The target is a PKD domain-containing protein from Rothia, possibly a single domain of it: MRTDRRTGQTYLCTPKTPEGQDPAPVEYTLPDGEVIEAPAPIVVNAEDFRNLGILPSTAHQERAPHTLKNYNTNFWASPQEQTFDIEMGGVPVQVRATPVSYRFDYGDGESLNTVNAGYQLGEEVWDEPTPTSHKYVQPGDYTYAVTTFYRGEFSVAGGPWQVIDGTGEAVSEGQLVRVWRTQVGLVADDCSADGGAWGCPGTDR

The starting binder is a nanobody: QVQLVESGGGLVQVGGSLRLSCVVSGSTFDDSSVGWYRQAPGKRREMVADIKSNGYKIYAGSVKGRFTISRDNAKKTSYLQMNNVKPEDTGVYYCRLKNSGEYWGQGTQVTVSS

In silico complex, binder last:
Amino acid sequence: MRTDRRTGQTYLCTPKTPEGQDPAPVEYTLPDGEVIEAPAPIVVNAEDFRNLGILPSTAHQERAPHTLKNYNTNFWASPQEQTFDIEMGGVPVQVRATPVSYRFDYGDGESLNTVNAGYQLGEEVWDEPTPTSHKYVQPGDYTYAVTTFYRGEFSVAGGPWQVIDGTGEAVSEGQLVRVWRTQVGLVADDCSADGGAWGCPGTDR
Amino acid sequence: QVQLVESGGGLVQVGGSLRLSCVVSGSTFDDSSVGWYRQAPGKRREMVADIKSNGYKIYAGSVKGRFTISRDNAKKTSYLQMNNVKPEDTGVYYCRLKNSGEYWGQGTQVTVSS
């Protein structure tokens, strides 16, 4: 049985053990020295973790949104560890989400699952493979997104960190990838310098 | 089939109070969790509060002590009492029902004027 010390409201949170027995009550000492008795250990489960509003990694593309048919297009993610402060049954709980793997969906039916977030190459580097690069075999517009998978941990009332059983995930906003034909007469100038150059947006692809 | 109808949104002054309601039809309610999420312009939707079928309540740290979630199983309704509101509470508030499926309401706008 839990009591919210601010409102006096009592909560009953008693998940049963695998054998069907009620768990023993647990006392938590809050950072201010208050003691709260819970009817069972406080646990952040996978569903709770997934519902915290975990942000996706920032999804990146070299020279976005443009690339060329059959070129190595460099994609990478900028992941970040996230921390959430929540209250469960009157007890403060801290949750942290640590990025551990990625799914790159390139929008052409191909995807990559990897532990590597990738990295930026630089504007003047064309057609160099990276762990997370991708080649498009057809010109057109595609939607690229990165799903980041998170390991979760939680700390109850400032106590030791415990692992959340299960993973979280967050999908980036889809981003346009515009794939151009590699035709005879490819202009060395990029579209940012001359939007009218052959192969750029606003010309035939 | 499953419908979630939020109400109670509107304009509220900083420090004021507002009560949101979410009425559920077309689904079991007693064995479901029901929660409130919000989305500010240019931001992703985030959890504000959740109440499990057994009455267990979860709050985002940013709203603890100010917001209270409750449920009335007989009315298939969840409430979010918002007290001492701040400008950062501005956004569209969505009701979420979770059981074997996941269902969302259309949202209700809350605007906190400074």

The site includes a target helix bearing acidic E47 and D48 alongside N51 and L52, and a target strand from D85 to M88, which pairs with the binder's backbone around CDR2. Numbering is sequential along each chain, not by an antibody scheme. All structures and outcomes here are computed rather than measured.

Binder K52 forms a salt bridge with target D48, while binder N54 has no stable partner. Do K to G at position 52 and N to L at position 54 improve on the starting design?

No, predicted binding declines sharply, and the mutant cannot be placed reliably. Losing the salt bridge is a plausible cause.

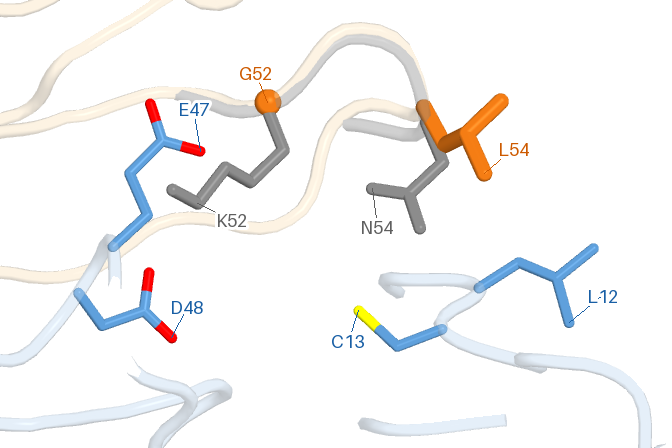
The edits at 52 and 54 are overlaid on the earlier pose, with old side chains gray, new ones orange and target residues, including E47 and D48, blue. In every panel, a dashed line is a polar contact in that particular model; the text counts only contacts that most of the models share.

Binder I58 rests against target I86 and M88, and binder Y59 shares a backbone hydrogen bond with target E87. How does a mutant with I to D at position 58 and Y to R at position 59 rank?

Far below the start in predicted binding, with no dependable pose. Aspartate probably suits those hydrophobic neighbours poorly.

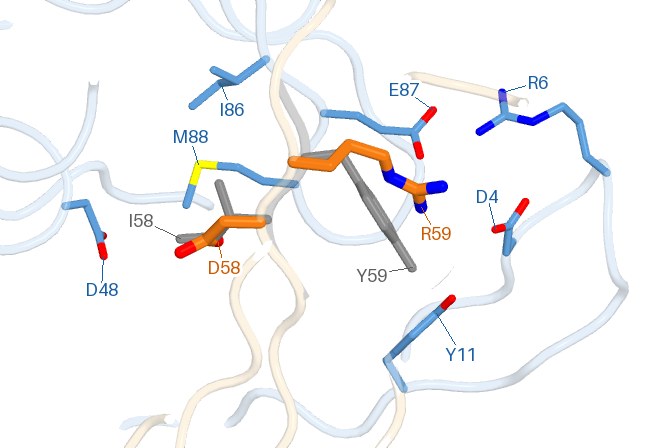
The edits at 58 and 59 are overlaid on the earlier pose near target I86, E87 and M88.

Neither binder S33 in CDR1 nor N99 in CDR3 consistently touches the target. Do S to K at position 33 and N to G at position 99 reduce binding?

No, they increase predicted binding, and this mutant becomes the current lead. Binder K33 forms a salt bridge with target E47, while position 99 stays unengaged. Binder K52 adds contacts with target D48, M88 and the V43 backbone. The new charge pair likely helps, though neither edit is tested alone.

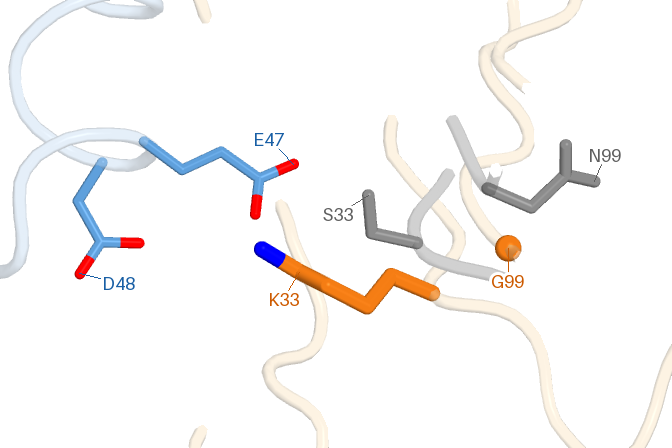
The edits at 33 and 99 appear with target E47 and D48.

Binder D50 grazes target N51, and binder K52 engages target V43, D48 and M88. Is binding better after D to Q at position 50 and K to H at position 52?

It is predicted to be much worse, with no reliable placement. Histidine, shorter and mostly neutral, probably cannot replace lysine's salt bridge.

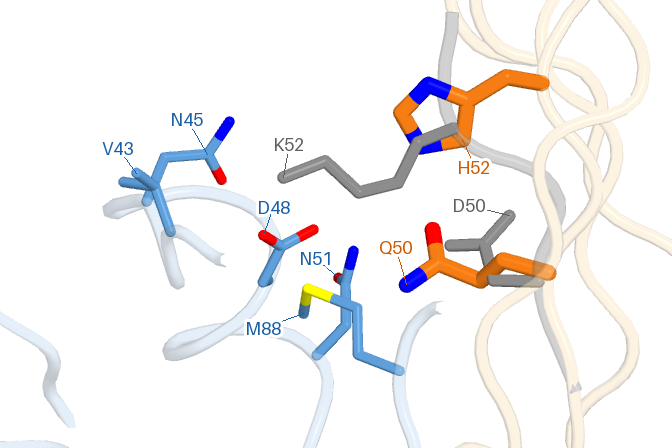
The edits at 50 and 52 are overlaid on the earlier pose near target V43, D48 and N51.

Binder I58 touches target I86 and M88, while binder R96 in CDR3 pairs with target E47. Do I to M at position 58 and R to L at position 96 improve on the current lead?

No, modelled binding falls steeply and the pose is uncertain. Lost charge, altered hydrophobic shape or both could be responsible.

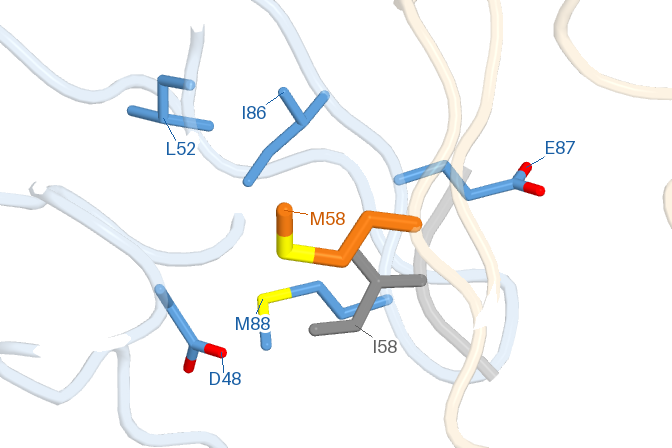
I to M at position 58 appears with target I86 and M88.

Binder Y56 lies against target P39, A40, I42, M88 and G89 and hydrogen-bonds to the A40 backbone. Binder Y59 pairs with the backbone of target E87. Where do Y to L at position 56 and Y to G at position 59 rank?

Above the current lead in predicted binding, so both are kept. Binder L56 touches only target M88, and binder G59 retains the backbone bond, which needs no side chain. Binder K33 gains a salt bridge to target D48, while binder K52 loses its added contacts. The extra bridge may help, but the contacts do not fully explain the gain.

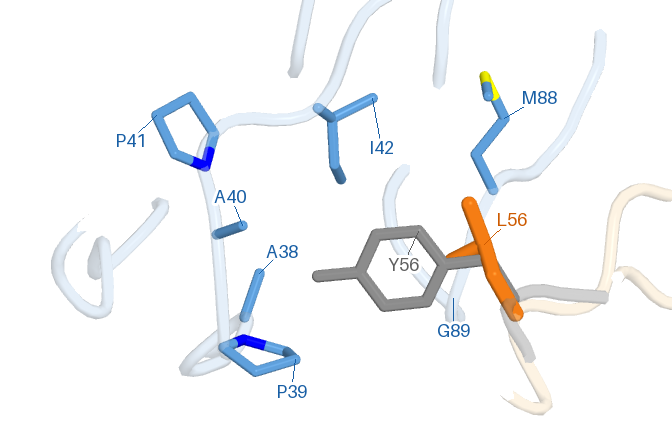
Y to L at position 56 appears with target P39, A40, I42 and M88.

Binder I58 now touches target M88, and binder G59 holds the backbone bond to target E87. Do I to F at position 58 and G to D at position 59 reduce binding?

Yes, greatly in the prediction, which yields no trustworthy pose. The ring may crowd the interface, and aspartate may repel target E87.

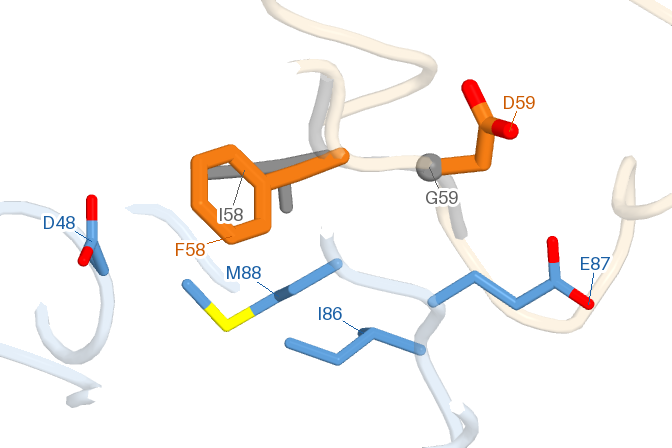
The edits at 58 and 59 are overlaid on the earlier pose near target E87 and M88.

Binder K33 forms salt bridges with target E47 and D48, and binder K52 with target D48. Is binding better after K to R at both positions 33 and 52?

Better, yes, as computed, and this mutant becomes the current lead. The bridges persist, binder R33 also leans on target E47, and binder R52 hydrogen-bonds to the target's V43 backbone. Binder R96 gains a hydrogen bond to target N51, and binder I58 meets target D48, although binder D50 brings a like charge near that acid. Arginine's broad charged tip probably offers more ways to hydrogen-bond here than lysine's.

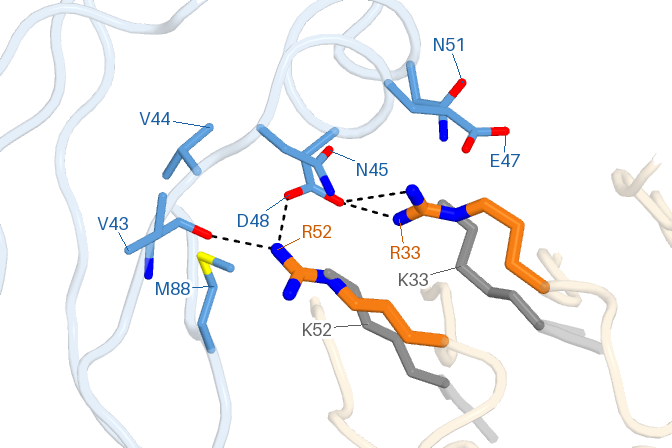
K to R at positions 33 and 52 appears with target V43, E47 and D48.

Binder R33 engages target E47 and D48, and binder G59 pairs with target E87. Do R to S at position 33 and G to Y at position 59 improve binding?

No, restoring these starting residues sharply lowers predicted binding. Tyrosine keeps the backbone bond, but serine has no lasting contact. The lost salt bridges probably outweigh new framework contacts with target N51 and I54.

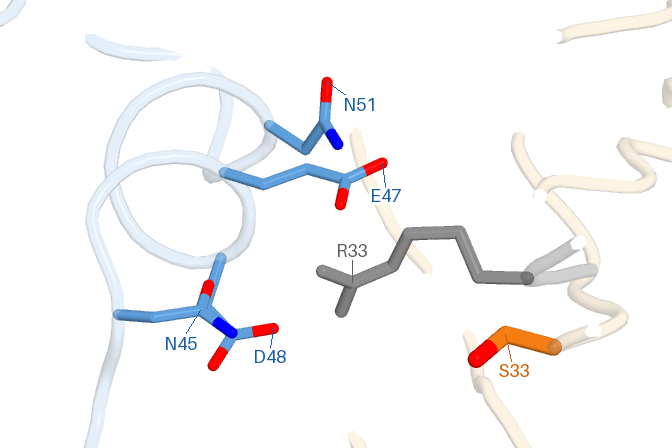
R to S at position 33 appears with target E47 and D48.

Binder I58 sits against target D48 and M88, beside the backbone bond from binder G59 to target E87. How do I to V at position 58 and G to N at position 59 rank?

Far below the current lead, by prediction. Asparagine keeps that bond and adds another to target E87, but valine reaches only target M88. Looser packing may cost more than the new bond supplies.

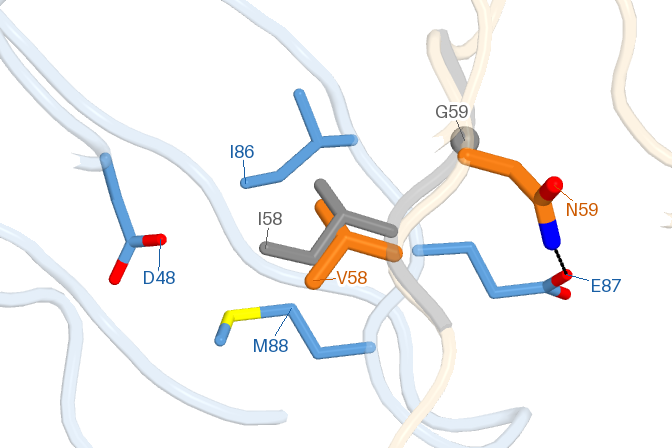
The edits at 58 and 59 appear with target D48, E87 and M88.

Binder R96 hydrogen-bonds to target N51, while binder I58 contacts target D48 and M88. Do I to F at position 58 and R to K at position 96 reduce binding?

Yes, the predicted loss is large. Both new residues keep the same partners, so the contacts leave this result unexplained.

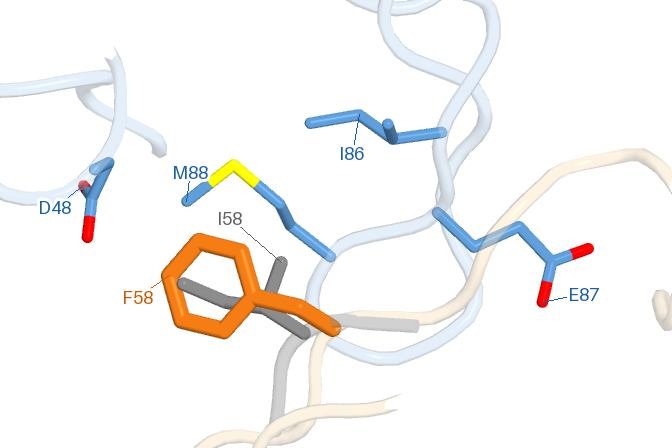
I to F at position 58 appears with target D48 and M88.

Binder L56 rests on target M88, and binder R96 bonds to target N51. Is binding better after L to I at position 56 and R to E at position 96?

No, it is computed to be far worse. Isoleucine only brushes target M88, and glutamate finds no stable partner. A negative charge is also likely unwelcome near the acidic helix.

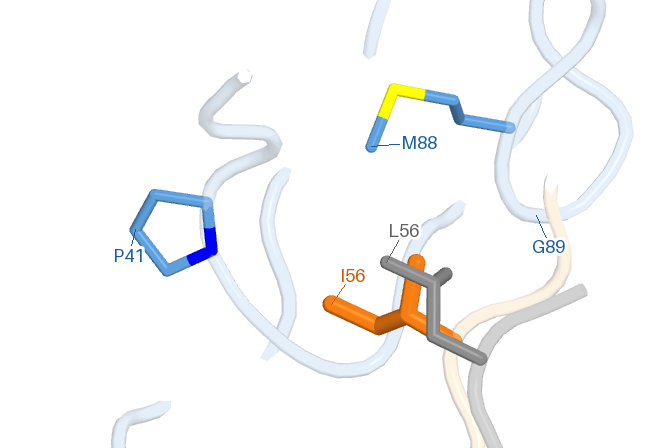
L to I at position 56 appears with target P41, M88 and G89.

With binder I58 on target D48 and M88, and binder R96 on target N51, do I to V at position 58 and R to P at position 96 improve binding?

No, predicted binding drops heavily despite new contacts elsewhere. Valine keeps only target M88, and proline disengages. Either loss may matter, and proline could also distort CDR3.

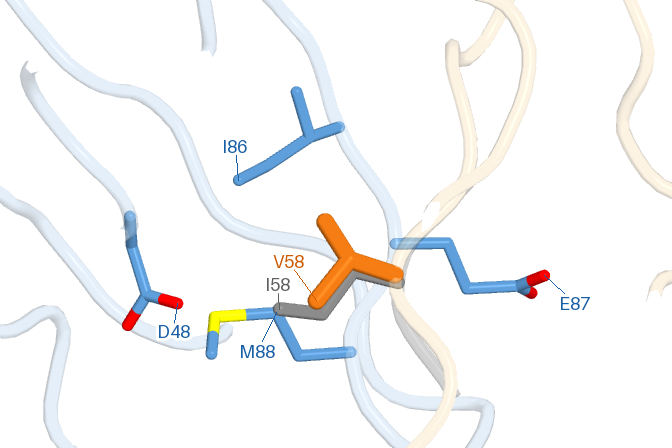
I to V at position 58 appears with target D48 and M88.

Binder R52 holds target D48 and the V43 backbone, and binder I58 touches target D48 and M88. Where do R to K at position 52 and I to N at position 58 rank?

Far below the current lead in modelled binding, with no credible pose. Lysine serves in earlier leads, so polar asparagine is the likelier cause, though both may contribute.

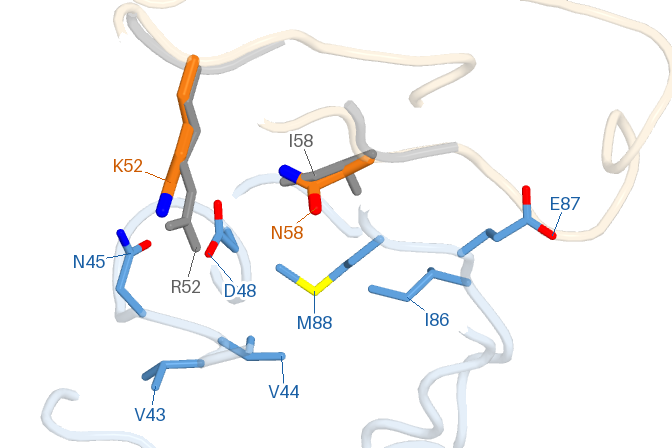
The edits at 52 and 58 are overlaid on the earlier pose near target V43, D48 and M88.

Binder D30 has no regular partner, whereas binder R52 engages target V43 and D48. Do D to E at position 30 and R to G at position 52 reduce binding?

Yes, by a wide predicted margin. Neither new residue holds a contact, and binder L56 leaves target M88. Removing the arginine is the probable cause.

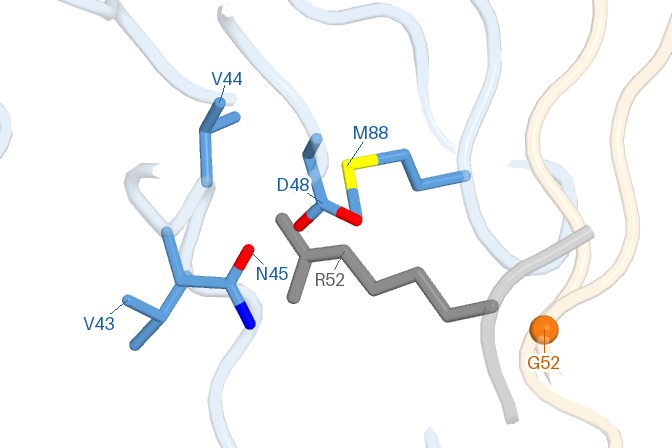
R to G at position 52 appears with target V43 and D48.

Binder R33 pairs with target E47 and D48, and binder R52 with target D48 and the V43 backbone. Is binding better after R to K at position 33 and R to L at position 52?

No, it is predicted to be much worse, and the pose is unresolved. Lysine preserves its position's charge, so leucine's inability to form a salt bridge probably matters more.

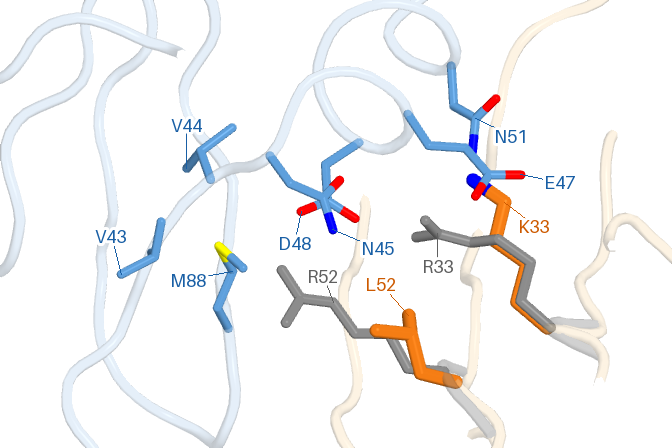
The edits at 33 and 52 are overlaid on the earlier pose near target V43, E47 and D48.

The best design, predicted to bind far better than the start, carries R33, R52, L56, G59 and G99: QVQLVESGGGLVQVGGSLRLSCVVSGSTFDDSRVGWYRQAPGKRREMVADIRSNGLKIGAGSVKGRFTISRDNAKKTSYLQMNNVKPEDTGVYYCRLKGSGEYWGQGTQVTVSS

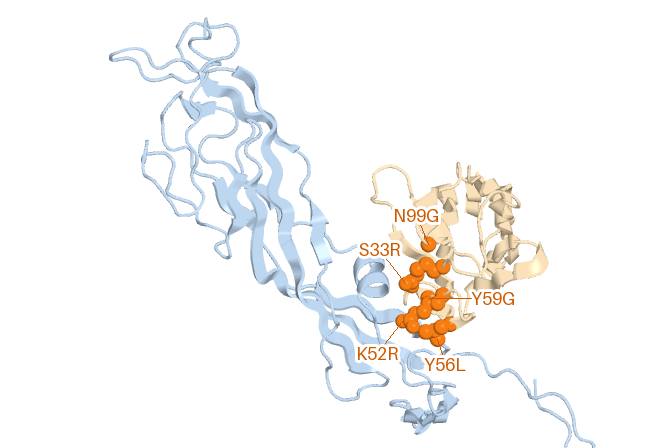
The final complex shows the target in pale blue, the binder in pale orange and side chains differing from the start as orange spheres.

The predictions favor positive side chains facing the target's acidic helix: arginine at binder position 33 for target E47 and D48, at 52 for target D48 and the V43 backbone, and at 96 for target N51. They also favor leucine at 56 and isoleucine at 58 against target M88. Binder K57, G59 and G61 pair through their backbones with target G89, E87 and D85, and binder K64 adds a salt bridge to target E87.

Because the edits come in pairs, each single-position preference is an inference. With that caveat, the predictions argue against removing positive charge at 33 or 52, replacing arginine at 96, or changing the size, shape or polarity of isoleucine at 58.